# Substitutions in an antibody Fv against phosphopantetheine adenylyltransferase

The target is phosphopantetheine adenylyltransferase from Gammaproteobacteria.

Target sequence: MSTKAIYPGTFDPITNGHIDIVTRAASMFDKVVLAIAASPSKKPMFSLDERIALAEQATAHLVNVEVIGFQ

Starting Fv, numbered sequentially along each chain: VH: EVQLVQSGAEVKKPGASVKVSCKASGYTSDDDLIHWVRQAPGQGLEWIGGILFQIGDEVYRRKFQGRVTMTADTSTSTVYMELSSLRSEDTAVYYCARHDLFLYTYVWGQGTLVTVSS VL: DVQVTQSPSSLSASVGDRVTITCRSSQSMSDDYEPNAMSWYLHKPGKAPQLLIYEIKTRASGVPDRFSGSGSGTDFTLTISSLQPEDFATYYCMQLFMSIITFGQGTKVEIK

Computed backbone of the complex, before any changes:
Amino acid sequence: MSTKAIYPGTFDPITNGHIDIVTRAASMFDKVVLAIAASPSKKPMFSLDERIALAEQATAHLVNVEVIGFQ
Amino acid sequence: EVQLVQSGAEVKKPGASVKVSCKASGYTSDDDLIHWVRQAPGQGLEWIGGILFQIGDEVYRRKFQGRVTMTADTSTSTVYMELSSLRSEDTAVYYCARHDLFLYTYVWGQGTLVTVSS
Amino acid sequence: DVQVTQSPSSLSASVGDRVTITCRSSQSMSDDYEPNAMSWYLHKPGKAPQLLIYEIKTRASGVPDRFSGSGSGTDFTLTISSLQPEDFATYYCMQLFMSIITFGQGTKVEIK
């Protein structure tokens, strides 16, 4: 088993389905990185900063989940 | 359109390290996961690990944790996989594969034969 | 760990036969987890793996319509409706869960 998993995506915004998957991953791996793509070509409804904040709030109860943004 | 070109075959002795390169040519997406997969003679496909190209964040299969390092050089569109403390059972063809997160497709490199023999 | 069990490990068939290969995953697949969760590959010695089916049922570009994929949840199937001589290969299912790839053990398809 990997000690870390990365969940890349746009997350515009993070959904309950995403949270269910991250919660399962948090029980399977030592660390989960939720990597939010800026994704300008997809014209997201929320800014990158907004999507990060929403994801952090939604996963705050999971101590081994880290949210990061990338271009 | 996108092609992955890997470095050439390597012959190594047990205990050595090998570093295989994987260079993307043509159009590249900044959102790619680059995976490394190998196949030993008579064996199935085995995932080694992956790296998120843009930020250099990596994940490894536990079997390889501590022996493998993946790095990305965004300026040359190249990913590297280094496997250390080589054993004869590490003899395999090593593939890089690029997962385009938005097109949901994989492009594979041509493979790199690594032979570990005393 | 995500586990993927593929069956059968090998089979012999004649040209024109219908061939069915199955994979079972330890993790249920979700529509919300980027839609490339289960794929099927063809692999011949000396060549890179060739993508046949992605997102459970979508044929990759250039793949003949005799190849089809189906399944949901934990159970997935690749079907070759009429086996052709060029279809001799080892077939792999591949699951992507997050950034983790898990291959099935492979199914070697041999001609009778």

All structures and effects on binding described here are computed predictions, not laboratory measurements.

Round 1. Heavy-chain F102W with light-chain E34V leaves predicted binding about the same, so the starting design remains the best so far. The valine meets target H18 and I21, where glutamate had no stable partner. The tryptophan only grazes target K42, whereas phenylalanine lay against S39 and K42.

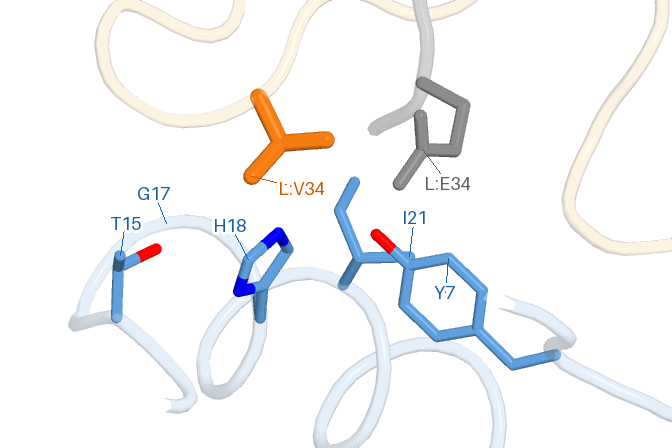
Light-chain E34V near target H18 and I21, with the old binder overlaid on the new pose, the old side chain gray, the new one orange and target residues blue. Throughout, dashed lines are the polar contacts of just the one model drawn; the description keeps to bonds found in a majority of the models.

Round 2. Light-chain S28Y and E34S score level with the starting design and are not kept. Position 28 hydrogen-bonds to target R24 through its backbone, which probably explains why a much larger side chain is tolerated. Neither glutamate nor serine at position 34 holds a contact.

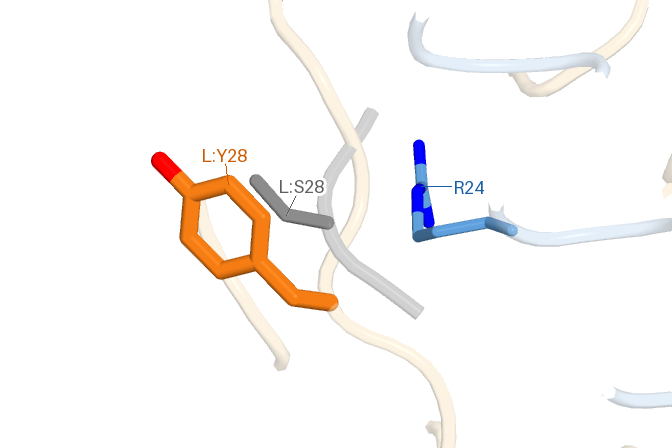
Light-chain S28Y beside target R24.

Round 3. Heavy-chain F102W, now alone, has no appreciable effect on predicted binding and is set aside. Tryptophan gives up the phenylalanine's contacts with target S39 and K42, suggesting that they contribute little.

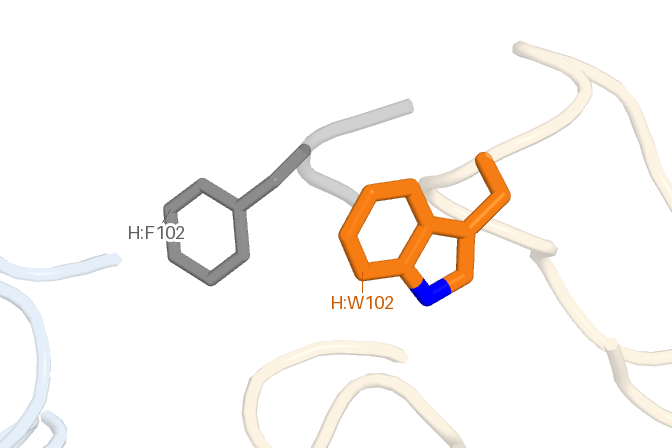
Heavy-chain F102W, with the old binder overlaid on the new pose and no target residue near enough to show.

Round 4. Light-chain D32Y is predicted neither to stabilize nor to destabilize the complex and is not retained. Aspartate had no lasting contact. The new tyrosine brushes target I21, but neighbouring light-chain Y33 loses its contact with that residue, so the added ring seems to bring no net gain in packing.

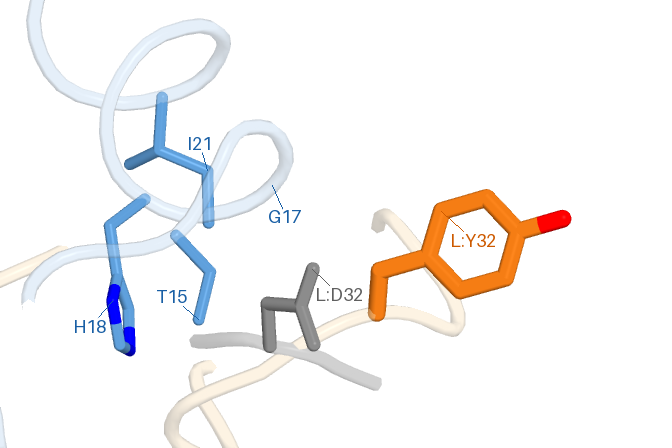
Light-chain D32Y near target T15, G17, H18 and I21.

Round 5. Heavy-chain E58D and light-chain S28R make little difference to the score, and the starting design stands. Both positions keep their backbone hydrogen bonds, to target K4 and R24 respectively. Such bonds can survive changes in side-chain length or charge because the bonding atoms stay the same.

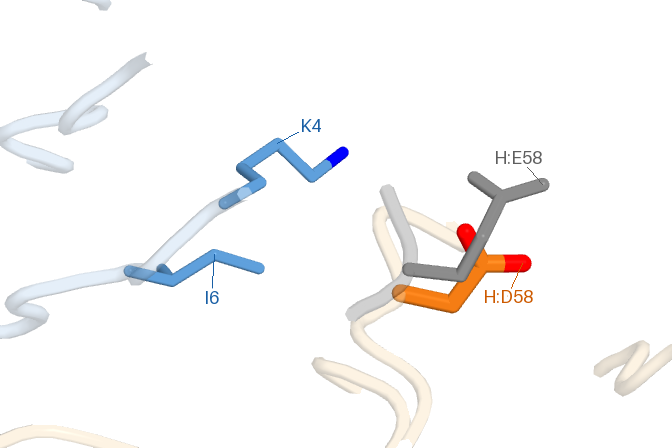
Heavy-chain E58D beside target K4 and I6.

Round 6. Heavy-chain Q54G and F102I, with light-chain S30G, are neutral for predicted binding and are not carried forward. Position 54 lets go of target F70 and Q71, position 102 releases target S39 and K42, and position 30 remains unengaged. The lost contacts appear dispensable in this design.

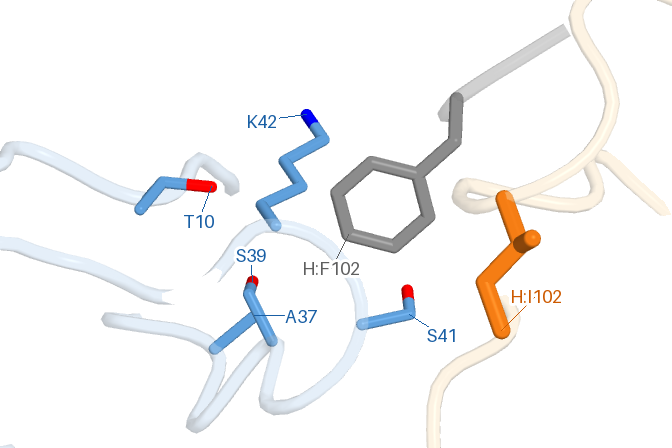
Heavy-chain F102I near target S39, S41 and K42.

Round 7. Light-chain F97I is predicted to impair binding and is rejected. Phenylalanine covers a hydrophobic patch formed by target A25, M28 and F29, while isoleucine makes no persistent contact. The shorter, branched side chain probably lacks the ring's reach. A new contact between heavy-chain D30 and target Q71 does not make up the difference.

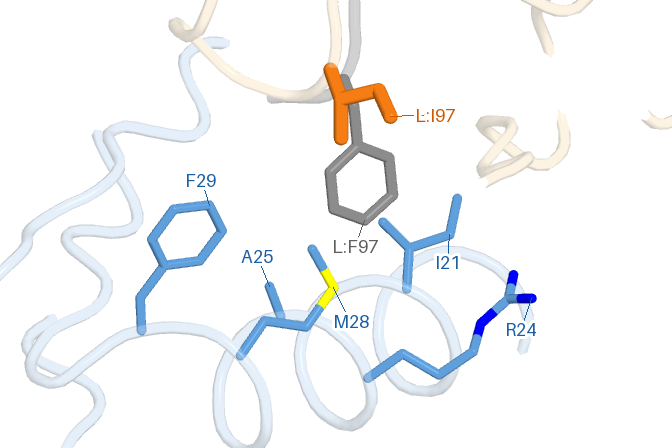
Light-chain F97I facing target A25, M28 and F29.

Round 8. Heavy-chain D57T and E58A, with light-chain S99V, score about the same as the starting design, which stays in place. Threonine trades the salt bridge to target K4 for simple packing and still touches I6, while alanine preserves the backbone bond to K4. Valine rests against target I6 and P8 without serine's hydrogen bonds to I6, but light-chain M98 forms a backbone bond there, possibly compensating. Light-chain F97 also loses touch with target M28 and F29.

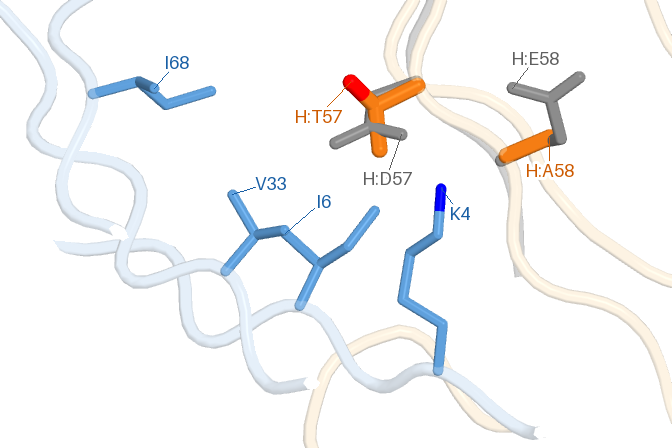
Heavy-chain D57T and E58A near target K4 and I6.

Round 9. Heavy-chain L33F with light-chain Y33E is predicted to stabilize the complex, and both substitutions enter the best design so far. Phenylalanine reaches target I6, where leucine had no consistent partner. Glutamate lies against target G17, whereas tyrosine lay against I21, and light-chain F97 loses target F29. Covering the hydrophobic I6 with a larger side chain is a plausible source of the gain, but neither substitution is tested alone.

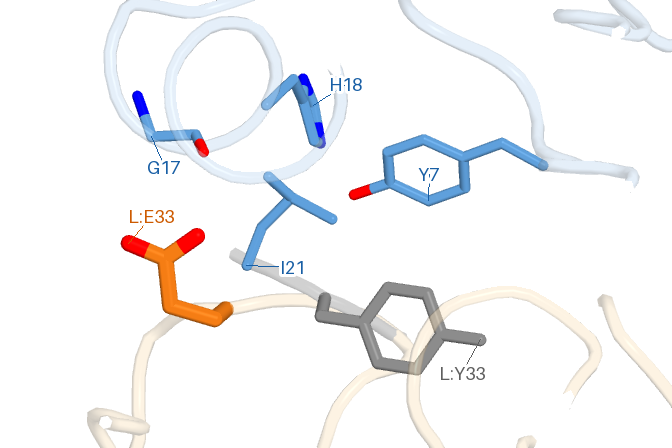
Light-chain Y33E near target G17, H18 and I21.

Round 10. Heavy-chain F33I with light-chain M98Y is predicted to destabilize the complex severely, and the pair is discarded. Isoleucine touches target P8 instead of I6. Methionine sat between the target's strand (A5, I6, Y7) and helix (I21, A25). Tyrosine leaves the strand, hydrogen-bonds to the I21 backbone and lies along I21, A25, M28 and F29. The pose shifts, and the losses include the bond from light-chain Q27 to target R24. The rigid ring may be too bulky for this space, although the heavy-chain change could share the cost.

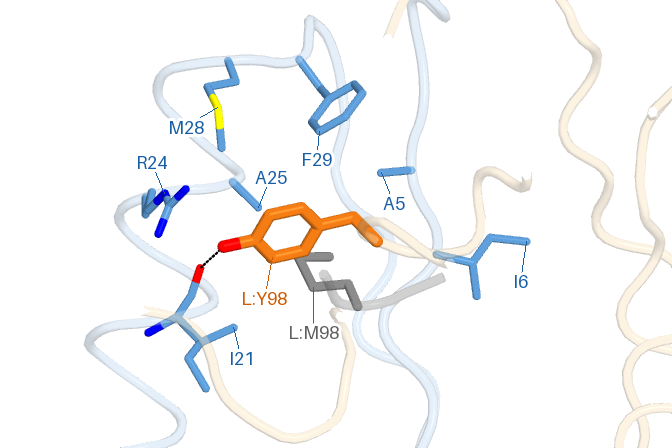
Light-chain M98Y among target A5, I6, I21, A25, M28 and F29.

Round 11. The combination of heavy-chain F102Y and Y104V with light-chain S99G is inferior by the score and is dropped. Position 102 still meets target K42, while position 104 loses its faint contact with it. Glycine keeps the backbone pairing with target I6 but lacks serine's additional hydrogen bond and packing there. Light-chain M98 gains a backbone bond to I6, but light-chain Q27 loses its bond to target R24 and F97 its contact with target I21. No single substitution can be assigned the decline.

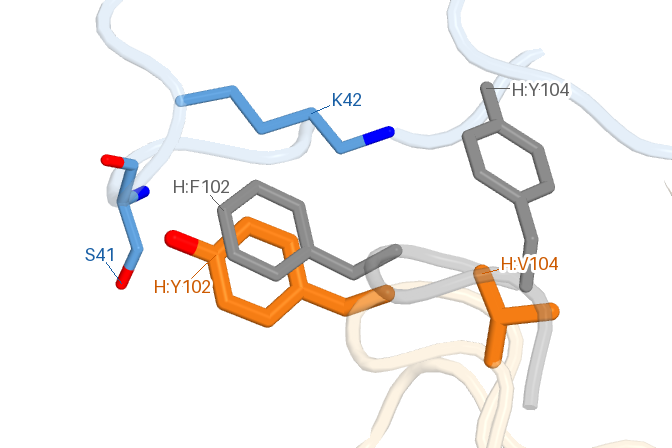
Heavy-chain F102Y and Y104V beside target S41 and K42.

Round 12. Heavy-chain I34M and E58T, with light-chain M98V, are predicted to improve binding, and all three are carried forward. Position 34 stays off the target, and position 58 retains its backbone bond to target K4. Valine keeps only target Y7 from methionine's broad set of partners, and light-chain F97 loses target I21. These contacts do not explain the gain, though a compact residue at position 98 may be easier to accommodate, consistent with round 10.

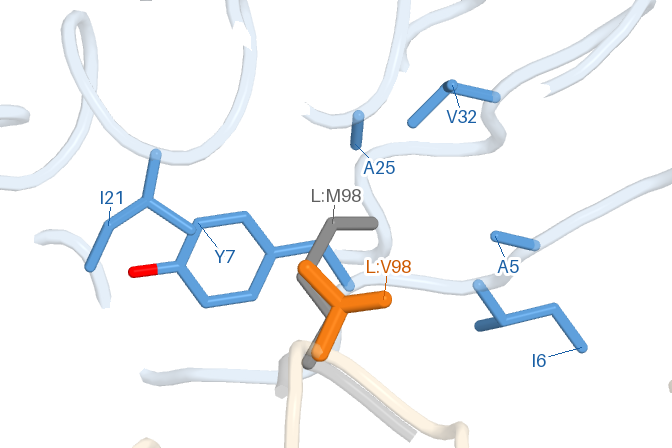
Light-chain M98V among target A5, I6, Y7, I21 and A25.

Round 13. With heavy-chain L52I and light-chain I100F, the variant is inferior by the score and is not kept. Position 52 adds target I6 to its contact with F70, and position 100 adds target A5 to F29. Heavy-chain F33 and light-chain P35 also pick up target P8 and Y7 respectively. More contact therefore need not mean a better fit. Altered branching or extra bulk may strain the packing, but the contacts reveal no cause.

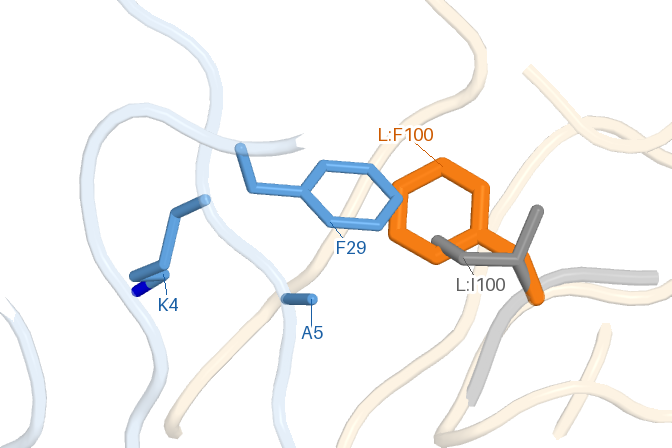
Light-chain I100F near target K4, A5 and F29.

Round 14. Heavy-chain D30S, L101I and F102L leave predicted binding essentially unchanged, so the round 12 design stands. Serine hydrogen-bonds to the backbone of target Q71, where aspartate only skimmed F70 and Q71, and light-chain F97 regains target I21. Positions 101 and 102 keep their respective contacts with target P8 and K42, which seem to accept more than one hydrophobic shape.

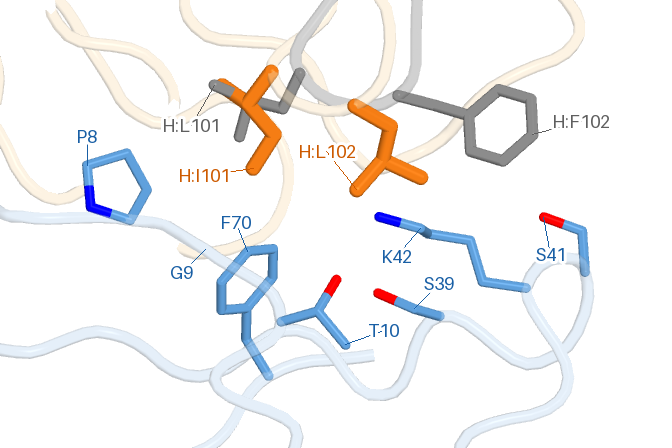
Heavy-chain L101I and F102L near target P8 and K42.

Round 15. Light-chain P35G is superior by the score and joins the best design so far. Proline had no regular contact, and glycine only grazes target Y7 and I21. The larger change is next door, where light-chain E34 gains a backbone hydrogen bond to target Y7 and settles against H18. Proline restricts backbone angles, so glycine probably frees the loop to fit the surface. The gain comes despite light-chain E33 approaching the similarly charged target D20.

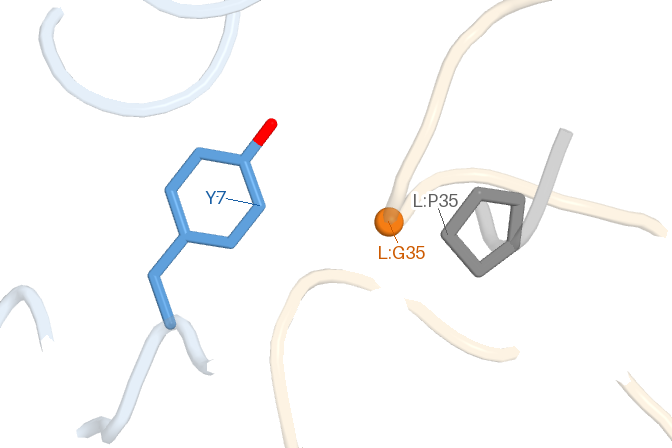
Light-chain P35G beside target Y7.

Round 16. Heavy-chain V59W is predicted to impair binding greatly and is rejected. Valine fits along target K4, A5 and I6, whereas tryptophan touches only I6, and heavy-chain F33 loses its own contact with I6. The large indole probably cannot sit so close to the strand. New contacts from heavy-chain F102 to target G9 and from light-chain I100 to target A5 do not compensate.

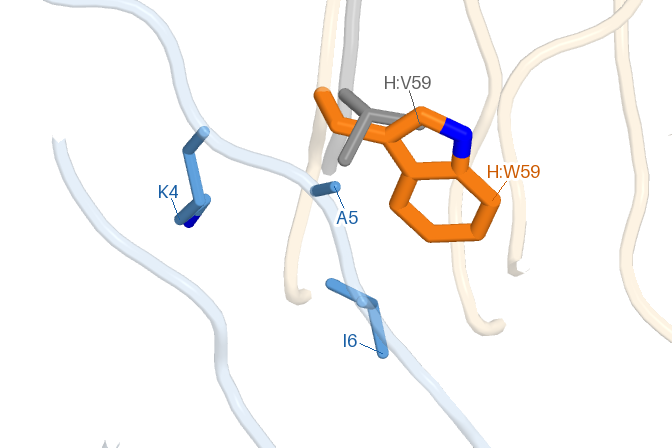
Heavy-chain V59W against target K4, A5 and I6.

Round 17. Heavy-chain D57T with light-chain F97L and S99M is predicted to destabilize the complex strongly, and none is retained. Threonine forfeits the salt bridge to target K4. Leucine reaches only target I21, where phenylalanine also covered R24, A25 and M28. Methionine keeps the backbone pairing with target I6 and adds P8, but loses serine's extra hydrogen bond. Light-chain V98 gains contacts, while heavy-chain D31, F33 and Q54 disengage from target S39, I6 and F70 respectively. Since D57T is tolerated within round 8 and removing the ring is costly in round 7, F97L is a likely contributor.

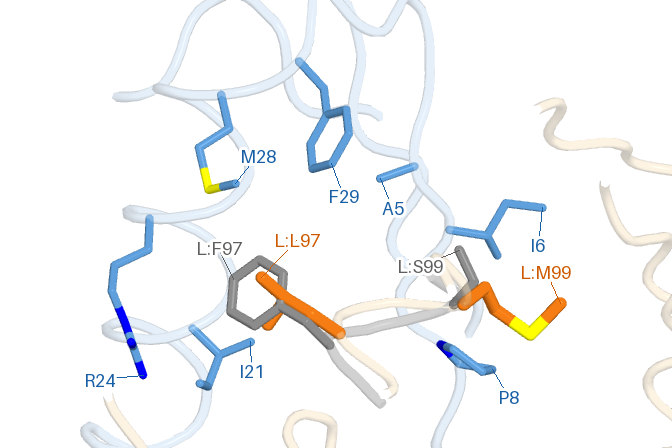
Light-chain F97L and S99M near target I6, P8, I21, R24 and M28.

The best design overall comes from round 15. It carries heavy-chain L33F, I34M and E58T with light-chain Y33E, P35G and M98V. It is far superior to the start by the score, and its interface is predicted with confidence.

Final Fv: VH: EVQLVQSGAEVKKPGASVKVSCKASGYTSDDDFMHWVRQAPGQGLEWIGGILFQIGDTVYRRKFQGRVTMTADTSTSTVYMELSSLRSEDTAVYYCARHDLFLYTYVWGQGTLVTVSS VL: DVQVTQSPSSLSASVGDRVTITCRSSQSMSDDEEGNAMSWYLHKPGKAPQLLIYEIKTRASGVPDRFSGSGSGTDFTLTISSLQPEDFATYYCMQLFVSIITFGQGTKVEIK

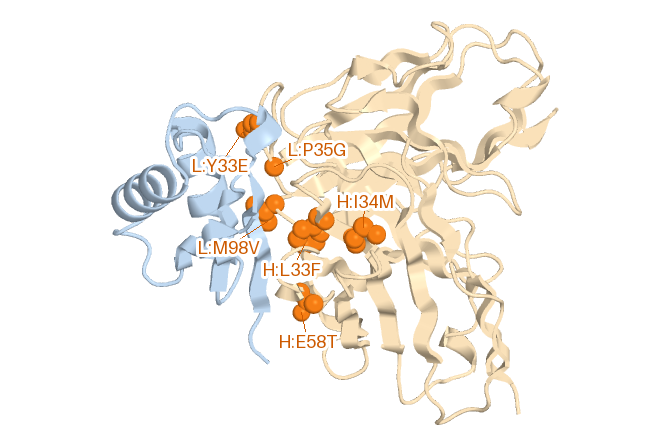
The final complex, with the target pale blue, the binder pale orange and side chains that differ from the start as orange spheres.

The predictions favor a binder that fits closely along the target strand from K4 to P8. In the best design, compact heavy-chain V59 and aromatic heavy-chain F33 cover this strand, while heavy-chain T58 and light-chain S99 hydrogen-bond to it through their backbones. Heavy-chain D57 adds a salt bridge to target K4 that appears replaceable. Against the target helix from I21 to M28, phenylalanine is preferred at light-chain 97. Glycine is favored at light-chain 35, apparently letting its loop reach target Y7 and H18. A small hydrophobic residue seems to suit light-chain 98, although this preference, like that for heavy-chain F33, rests on combined substitutions.

Heavy-chain 58 and 102 and light-chain 28 accept varied side chains. The predictions argue against a bulky ring at heavy-chain 59 and, less certainly, at light-chain 98 or 100, and against exchanging the ring of light-chain F97 for a smaller aliphatic side chain.